# Problems and Solutions: A Nanobody Against a Sigma 54 Modulation / S30EA Protein

The target is a Sigma 54 modulation protein / S30EA ribosomal protein from the Microgenomates group, possibly one domain of it. Its sequence is rich in basic residues.

Target sequence: MGIMELVMRIGFLWSGLDNKKERREGVVRKRLMSLGRLLSNFSKESQRARVGIYKRERWGYRVKFEMELPGKKIFAEGKGKDLIKTVVEVREKVKRQIKGHVERLRGN

The binder is a nanobody, a single antibody domain that usually meets its target through three loops, CDR1, CDR2 and CDR3. Residues are numbered sequentially along each chain.

Starting binder sequence: QVQLQESGGGLVQAGGSLRLSCTTSGLTERLNRYSWFRQAPGEEREFVGAIRWFGFSRDYADSVKGRFTISRDNAKNTFYLQMNSLKTEDTAVYYCAASERFPAGGDEEYDYWGQGTQVTVSS

Modelled complex:
Amino acid sequence: MGIMELVMRIGFLWSGLDNKKERREGVVRKRLMSLGRLLSNFSKESQRARVGIYKRERWGYRVKFEMELPGKKIFAEGKGKDLIKTVVEVREKVKRQIKGHVERLRGN
Amino acid sequence: QVQLQESGGGLVQAGGSLRLSCTTSGLTERLNRYSWFRQAPGEEREFVGAIRWFGFSRDYADSVKGRFTISRDNAKNTFYLQMNSLKTEDTAVYYCAASERFPAGGDEEYDYWGQGTQVTVSS
Repeated sequence: MGIMELVMRIGFLWSGLDNKKERREGVVRKRLMSLGRLLSNFSKESQRARVGIYKRERWGYRVKFEMELPGKKIFAEGKGKDLIKTVVEVREKVKRQIKGHVERLRGN
Repeated sequence: QVQLQESGGGLVQAGGSLRLSCTTSGLTERLNRYSWFRQAPGEEREFVGAIRWFGFSRDYADSVKGRFTISRDNAKNTFYLQMNSLKTEDTAVYYCAASERFPAGGDEEYDYWGQGTQVTVSS
């Protein structure tokens, strides 16, 4: 008997933020880990995400998120001047896709 | 605003292997889809394979499935075509291509193209 553990693993790709302190990776990871509650019905192998964060001086940040769930490939992106706000906006797009997928699997 | 350049083409014996590279430059953060195509003399350009996401979603033409693998190097703005078990029918000019469009929705049109690299497989 096994209990499915809720452990989302995130691989980061950083572009334009060579100074690791400016990346604030711990903060970004923490904001994204809240998605883990939505993944409780999926296997550990399904709880892997890739996150791309791109910075350009003139227009700020672009954030990309991808994850593969059984029966659904999740992709979302967003742009903004504030890194954390942009990450949160992308997270909300991902959250909606996960919730919609879970609902479809339950036949709702 | 995006430029693509292939490299790694050449002459190889049937049964051999070859790895093609496509280096991307410019506004590469806009790219959401990466693909290889090929064109043999007198034939229409044909799809070889694509990465539709950061590497989680890969798609291949039936003729190359199991022999060719597309991959991407996160740090180098480069994606690759690893070609194994090559056959004389794989002889073609190979093109890399990329698109800004979202992978969802099935749109296969590509905005950016390389100039091509020749691959010749001898028997």

Every structure and every binding effect described here is computed, not measured. The starting design has no reliably predicted placement on the target, so its contacts cannot yet be read. It serves as the first baseline; each trial is made from the baseline of the moment and compared with it.

Trial 1. Problem: Three changes are made together: L to I at position 31 in CDR1, and F to W at position 54 and F to P at position 56, both in CDR2. What the old residues touch is unknown. Does swapping one aromatic for a larger one, and losing another, help? Solution: The variant ranks worse, and the baseline stays. Its own placement is equally uncertain, so no contact explains the result, and the three changes cannot be separated.

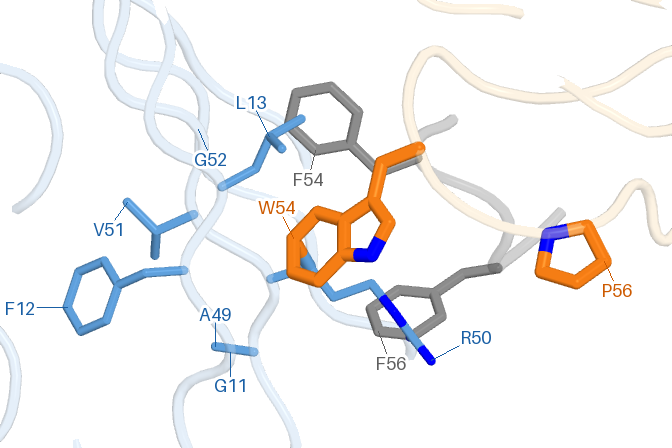
Close-up of F to W at position 54 and F to P at position 56, with old side chains gray, new ones orange and target residues, including L13, R50 and V51, blue. Dashes in these pictures mark polar contacts in a single prediction; some don't hold up in repeat predictions, and the text doesn't count them.

Trial 2. Problem: One change is made in CDR1, N to Y at position 32. It replaces a small polar side chain with a large aromatic one, again with no dependable view of the old contacts. What happens? Solution: Computed binding goes down, and the baseline is kept. The new placement is no clearer than the old. Tyrosine's greater bulk may be a poor fit here, but that is only an inference.

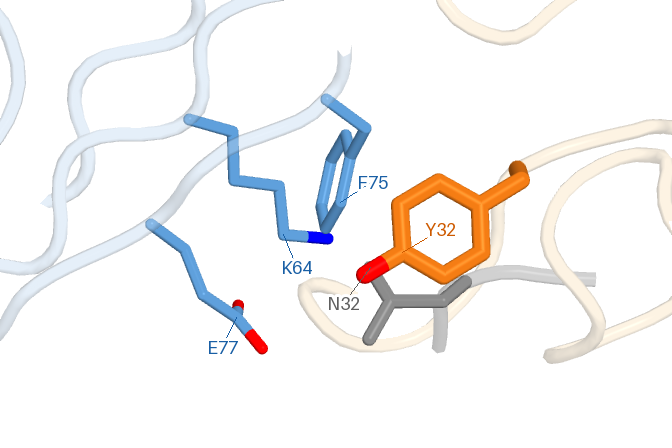
Close-up of N to Y at position 32, with target residues K64, F75 and E77.

Trial 3. Problem: In CDR3, F becomes Y at position 102. The ring stays and gains a hydroxyl group; the contacts of the old F are not known. Does one polar group matter? Solution: The variant ranks far better and becomes the new baseline. A placement can now be read, in which the binder's Y102 hydrogen-bonds to the target's E66 and rests against E66 and F75. The likely reason is that tyrosine offers polarity for the acid while keeping an aromatic face for F75.

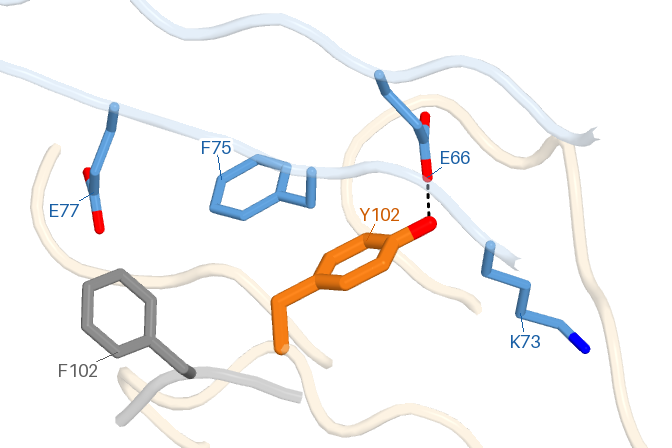
Close-up of F to Y at position 102, with target residues E66, K73, F75 and E77.

Trial 4. Problem: Three changes go in together: N to D at position 32 (CDR1), F to Y at position 54 (CDR2) and Y to S at position 102 (CDR3). In the baseline, N32 hydrogen-bonds to the target's K64 and E77 and lies on F75. F54 covers L13 and R50, while its backbone hydrogen-bonds to E66. Y102 holds E66 and F75. How does the trio fare? Solution: It ranks far worse, and the baseline stands. The predicted placement is no longer dependable. Serine is polar but has no ring to lay on F75, which probably contributes, though the other two changes may too.

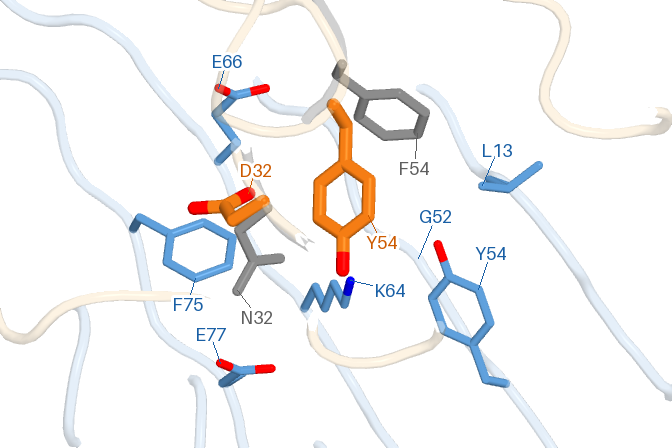
Close-up of N to D at position 32 and F to Y at position 54, laid onto the earlier design's pose, with target residues including L13, K64, E66 and E77.

Trial 5. Problem: R to W at position 30 and N to H at position 32 alter CDR1, and S to Y at position 57 alters CDR2. The old R30 sits near the target's R62, a like charge; N32 bonds to K64 and E77 and touches F75; S57 rests on K73. Is it useful to remove the like charge and add rings? Solution: Computed binding goes down sharply, so the baseline is unchanged. No trustworthy contacts remain to read. All three replacements are bulkier than the originals, and crowding is a possible cause.

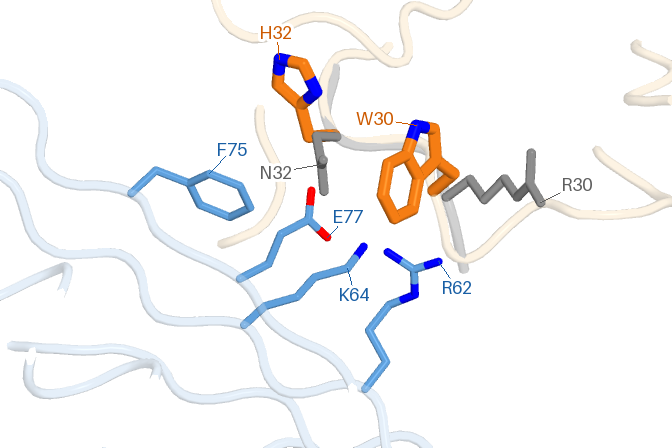
Close-up of R to W at position 30 and N to H at position 32, laid onto the earlier design's pose, with target residues R62, K64, F75 and E77.

Trial 6. Problem: The changes are E to D at position 29 (CDR1), and F to H at position 54 and G to Y at position 55 (CDR2). The old E29 lies on the target's Y54 and R62, forms a salt bridge with R56 and hydrogen-bonds to K64 through its backbone. F54 covers L13 and R50, with a backbone hydrogen bond to E66; G55 only grazes E66. Can these substitutes do the same work? Solution: The variant ranks worse, and the baseline holds. Yet D29 keeps the old contacts and adds W59 and a salt bridge with R62, while H54 and Y55 touch what their predecessors did. The contacts do not explain the drop.

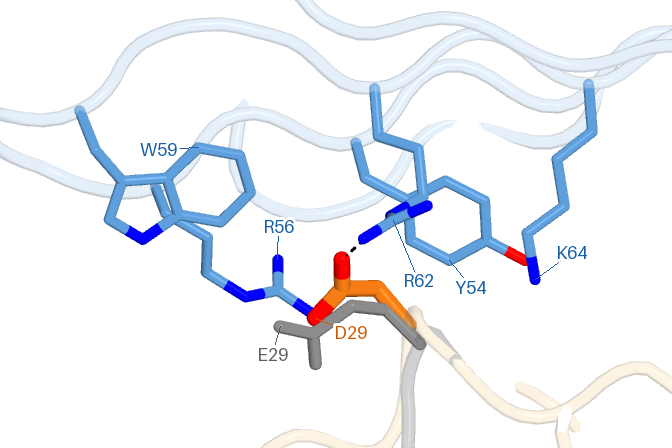
Close-up of E to D at position 29, with target residues Y54, R56, W59, R62 and K64.

Trial 7. Problem: F to W at position 54 and R to T at position 58 change CDR2, and G to T at position 105 changes CDR3. F54 rests on the target's L13 and R50 and bonds to E66 through its backbone; R58 and G105 have no lasting contact. Does the trio gain anything? Solution: Yes, it ranks better and is carried forward as the baseline. W54 repeats the contacts of F54, and T58 and T105 still touch nothing steadily. Tryptophan's larger aromatic surface may help, but the trial does not isolate it.

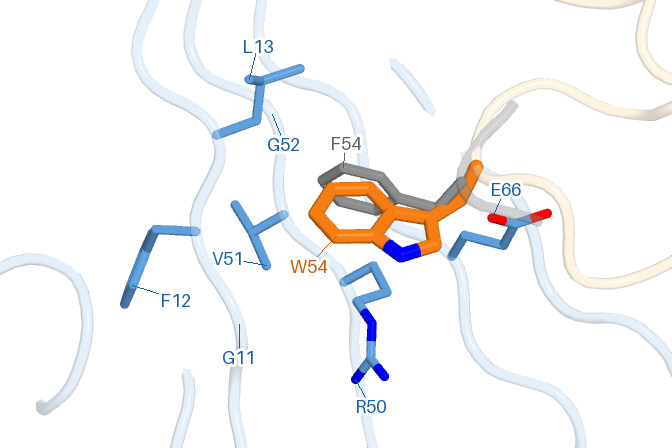
Close-up of F to W at position 54, with target residues including L13, R50, V51 and E66.

Trial 8. Problem: CDR1 takes E to Q at position 29 and L to R at position 31, and CDR2 takes S to N at position 57. In the baseline, E29 lies on the target's Y54 and R62 and its backbone bonds to K64; L31 also uses its backbone to bond to K64; S57 rests on K73. What follows? Solution: The variant ranks far worse, leaving the baseline in place, and its predicted placement is unreliable. Two of the changes make CDR1 more positive opposite basic residues, so charge repulsion is a reasonable suspect.

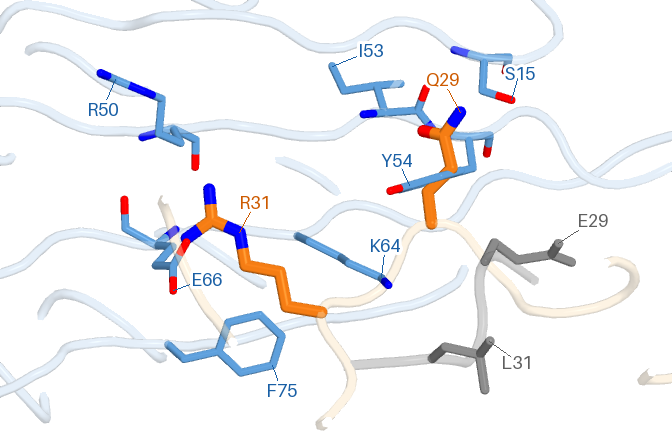
Close-up of E to Q at position 29 and L to R at position 31, laid onto the earlier design's pose, with target residues including Y54, K64, E66 and F75.

Trial 9. Problem: N to T at position 32 (CDR1) joins R to H at position 52 and G to D at position 55 (CDR2). N32 bonds to the target's K64 and E77 and touches F75. R52 lies along K73 despite their like charges, and G55 brushes E66. Will the new set hold? Solution: Computed binding goes down by a large margin, and the baseline remains. The placement is lost as well. An acid at 55, close to the target's acidic E66, could be repelled, but the shares of the three changes are unknown.

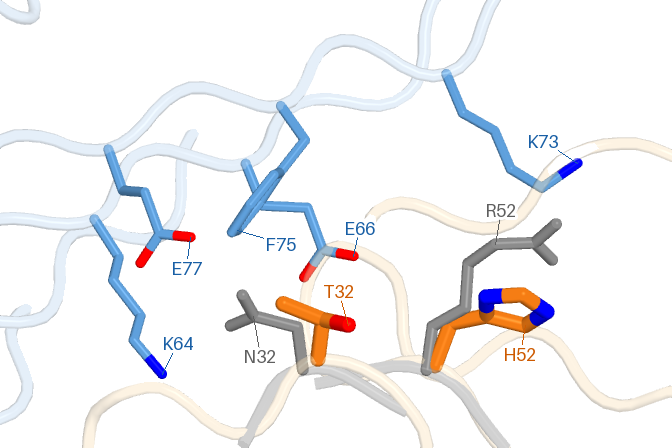
Close-up of N to T at position 32 and R to H at position 52, laid onto the earlier design's pose, with target residues K64, E66, K73, F75 and E77.

Trial 10. Problem: Three aromatic residues go at once: W to Q at position 53 and W to D at position 54 in CDR2, and Y to S at position 102 in CDR3. W53 covers the target's R50, V51, G52, K64, E66 and F75 and hydrogen-bonds to Y54. W54 lies on L13 and R50, its backbone bonding to E66, and Y102 holds E66 and F75. Can small or polar groups stand in? Solution: They rank far worse, and the baseline is kept. No dependable placement survives, probably because much aromatic surface is lost together.

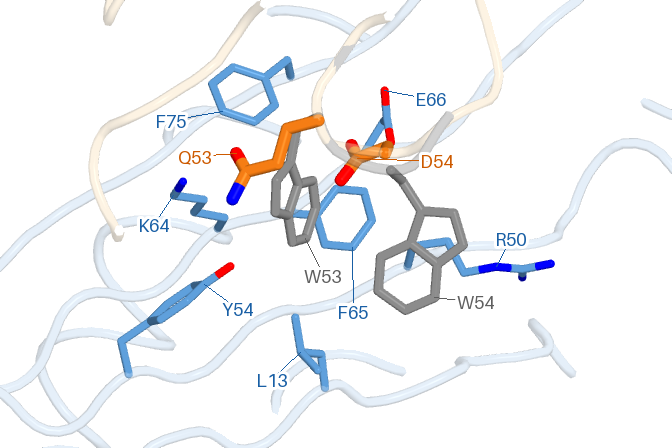
Close-up of W to Q at position 53 and W to D at position 54, laid onto the earlier design's pose, with target residues including L13, R50, Y54 and F75.

Trial 11. Problem: The changes are W to F at position 54 and F to G at position 56 in CDR2, with T to S at position 105 in CDR3. W54 lies on the target's L13 and R50 and has a backbone bond to E66; F56 rests on R50, E66, M67 and E68; T105 makes no lasting contact. Better or worse? Solution: Worse, so the baseline stays. F54 still covers L13 and R50 but loses the backbone bond to E66, and G56 and S105 touch nothing steadily. Reduced aromatic surface may play a part, with no single change identified as the cause.

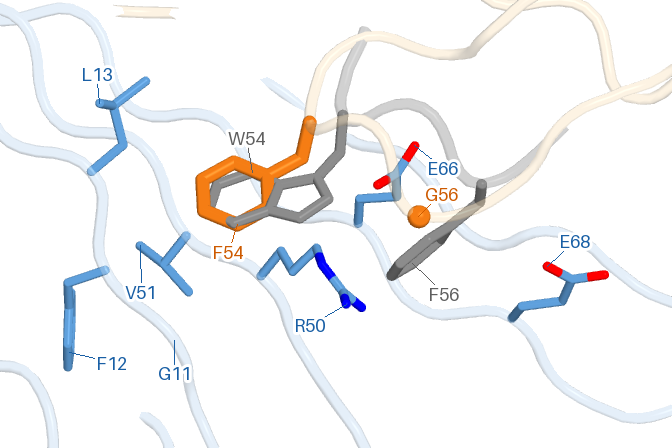
Close-up of W to F at position 54 and F to G at position 56, with target residues including L13, R50, E66 and E68.

Trial 12. Problem: A single change, Y to L at position 102 in CDR3, tests a greasy side chain without a ring or hydroxyl. The old Y102 hydrogen-bonds to the target's E66 and rests on E66 and F75. Is greasiness enough? Solution: No; the variant ranks far worse than the baseline, which stands. L102 still touches F75 but loses E66. Elsewhere, the binder's R52 gains a salt bridge with E66 and S57 a hydrogen bond to K73, while W53 leaves R50 and W54 loses its backbone bond to E66. Leucine's lack of polarity is the likely weakness.

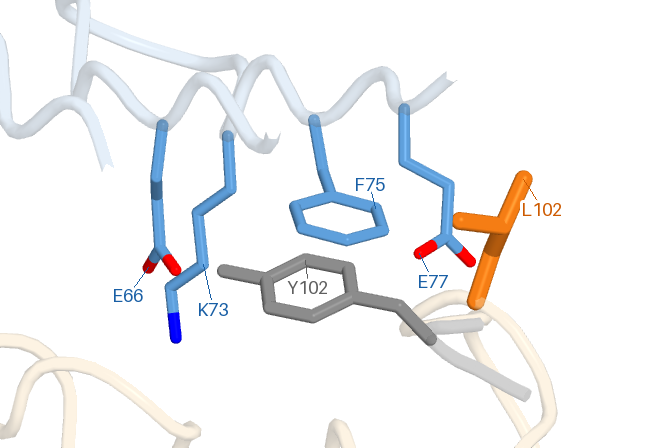
Close-up of Y to L at position 102, with target residues E66, K73, F75 and E77.

Trial 13. Problem: L to E at position 31 (CDR1), F to H at position 56 (CDR2) and Y to V at position 102 (CDR3) are combined. L31 bonds to the target's K64 through its backbone, F56 lies on R50, E66, M67 and E68, and Y102 holds E66 and F75. What is the effect? Solution: Computed binding goes far down, and the baseline does not move. The placement becomes uncertain. Valine has neither a ring nor a polar group to replace tyrosine's, a plausible part of the loss.

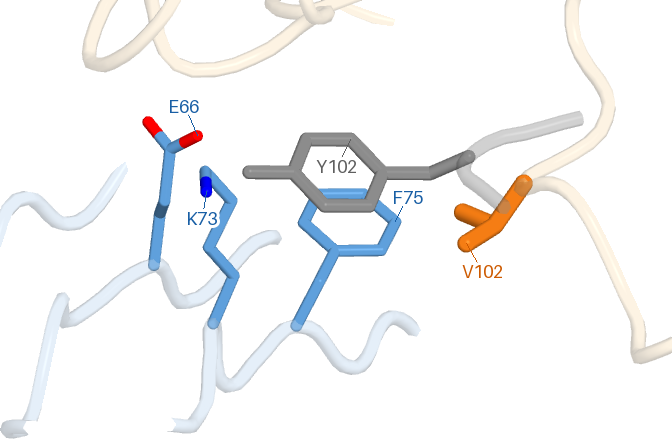
Close-up of Y to V at position 102, laid onto the earlier design's pose, with target residues E66, K73 and F75.

Trial 14. Problem: Only one residue changes, G to P at position 55 in CDR2. The old glycine makes just a glancing contact with the target's E66. Does so slight a contact leave room for proline? Solution: The variant ranks far worse, with no reliable placement, and the baseline continues. The lost contact is too small to explain this. Proline is bulkier and stiffer than glycine, so the loop itself may be disturbed.

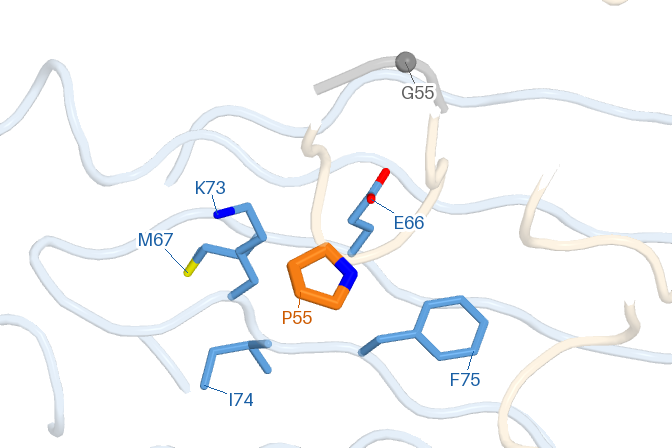
Close-up of G to P at position 55, laid onto the earlier design's pose, with target residues E66, M67, K73, I74 and F75.

Trial 15. Problem: F to G at position 56 in CDR2 is joined by P to D at position 103 and D to A at position 107 in CDR3. F56 rests on the target's R50, E66, M67 and E68; P103 and D107 have no lasting contact. Is the loss of a ring affordable here? Solution: The combination ranks better and becomes the baseline. None of the three new residues touches the target steadily. Instead, W53 trades its hydrogen bond to the target's Y54 for one to E66, Y102 also reaches K73, and W54 loses its backbone bond to E66. The cause of the gain cannot be assigned to any one change.

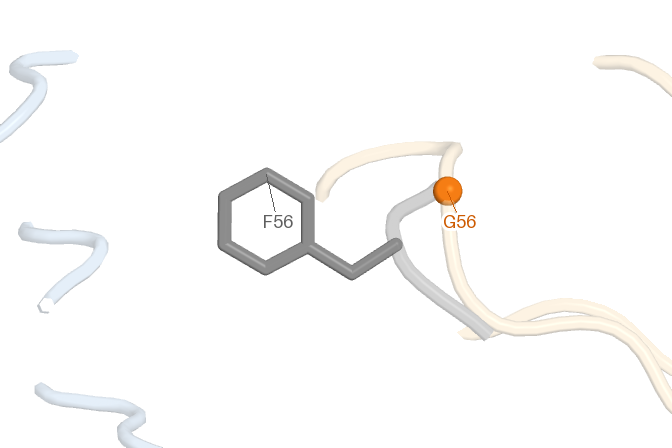
Close-up of F to G at position 56, with the earlier binder laid onto the new pose; no target residue is close enough to be drawn.

Trial 16. Problem: T to M at position 28 and E to D at position 29 alter CDR1, and W to Y at position 54 alters CDR2. T28 has no steady contact. E29 lies on the target's Y54, R56, W59 and R62, with a salt bridge to R56 and a backbone bond to K64; W54 rests on R50 and E66 and hydrogen-bonds to E66. Do near relatives suffice? Solution: The variant ranks far worse, and the baseline is retained. Its contacts cannot be read with confidence. Aspartate is shorter than glutamate and tyrosine smaller than tryptophan, so reduced reach is possible.

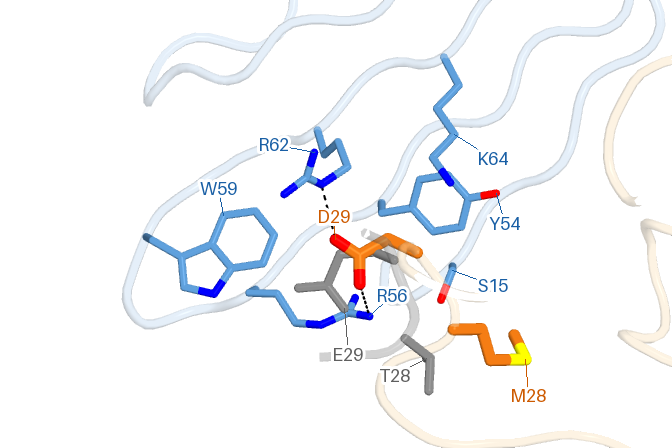
Close-up of T to M at position 28 and E to D at position 29, with target residues including Y54, R56, W59, R62 and K64.

Trial 17. Problem: R to D at position 30 in CDR1 comes with T to R at position 105 and G to R at position 106 in CDR3. R30 sits near the target's R62, a like charge, while T105 and G106 have no lasting contact. Does this rearranged charge pay off? Solution: Computed binding goes down heavily, so the baseline is unchanged, and the placement is no longer dependable. The old contacts do not explain it. Added positive charge in CDR3 may suit a basic target poorly, but the trial cannot show that.

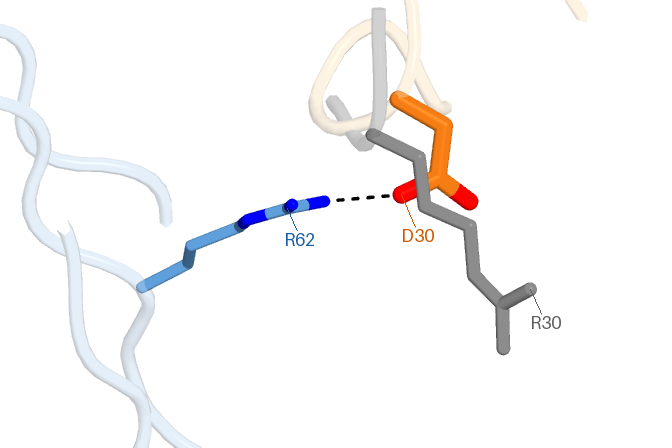
Close-up of R to D at position 30, with target residue R62.

Trial 18. Problem: T to I at position 28 (CDR1), R to A at position 52 (CDR2) and Y to L at position 102 (CDR3) are tried together. T28 touches nothing steadily, R52 lies along the target's K73, and Y102 bonds to E66 and rests on E66, K73 and F75. What remains afterwards? Solution: The trio ranks far worse, and the baseline stands. L102 keeps only F75, A52 and I28 have no lasting contact, and W53 loses its hydrogen bond to E66. The loss of tyrosine's polar group probably matters, alongside any effect of the other changes.

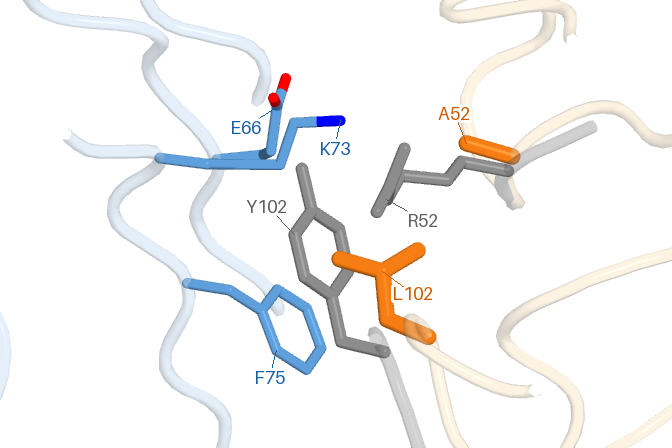
Close-up of R to A at position 52 and Y to L at position 102, with target residues E66, K73 and F75.

Trial 19. Problem: CDR1 takes L to P at position 27 and T to K at position 28, and CDR2 takes R to Q at position 52. L27 grazes the target's R56, T28 has no steady contact, and R52 lies along K73 despite the like charge. Is anything gained by removing that charge? Solution: No gain appears: the variant ranks far worse, its placement is unreliable, and the baseline is kept. The modest old contacts do not account for so large a fall, and the changes cannot be told apart.

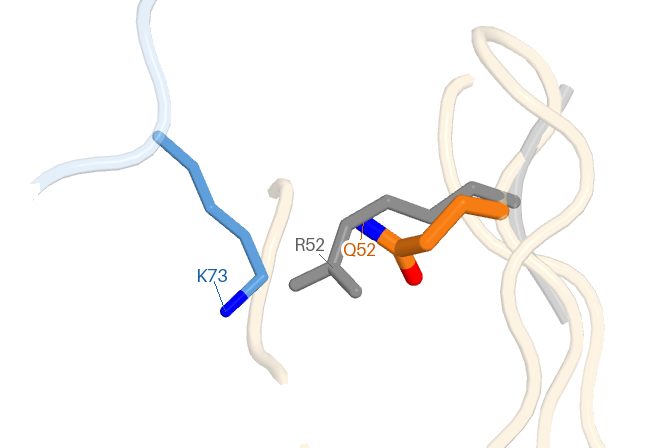
Close-up of R to Q at position 52, laid onto the earlier design's pose, with target residue K73.

The overall best is the design from trial 15. It ranks far better than the starting design, and its predicted interface carries moderate confidence.

Final binder sequence: QVQLQESGGGLVQAGGSLRLSCTTSGLTERLNRYSWFRQAPGEEREFVGAIRWWGGSTDYADSVKGRFTISRDNAKNTFYLQMNSLKTEDTAVYYCAASERYDATGAEEYDYWGQGTQVTVSS

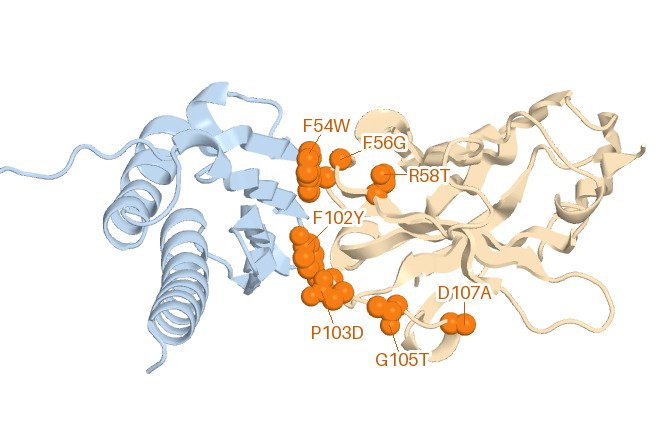
The whole final complex, with the target pale blue, the binder pale orange and the side chains that differ from the start shown as orange spheres.

What does this target want from a binder? The predictions favor an aromatic side chain with a polar group at position 102, facing the target's E66 and F75. This is the best-supported lesson: F to Y alone helps greatly, Y to L alone hurts greatly, and S, V and L also fail in combinations.

In CDR2, the predictions favor broad aromatic residues at 53 and 54, over the patch around the target's R50 and E66. W at 54 appears in both a losing and a winning combination, so its own value is unproven. Glycine at 55 looks worth keeping, since proline alone is very costly. At 56 a ring seems dispensable, because glycine is present in the best design. R52 lies along K73, and every trial replacing it loses, always with other changes.

In CDR1, the predictions favor glutamate at 29, near the target's basic R56 and R62, and asparagine at 32, between K64, E77 and F75. Y alone at 32 ranks worse, though before any placement is clear; the other evidence at both positions comes from combinations.

What to avoid is losing the polar ring at 102 or putting proline at 55. Added positive charge in CDR1 or CDR3 also deserves caution, though no trial isolates it.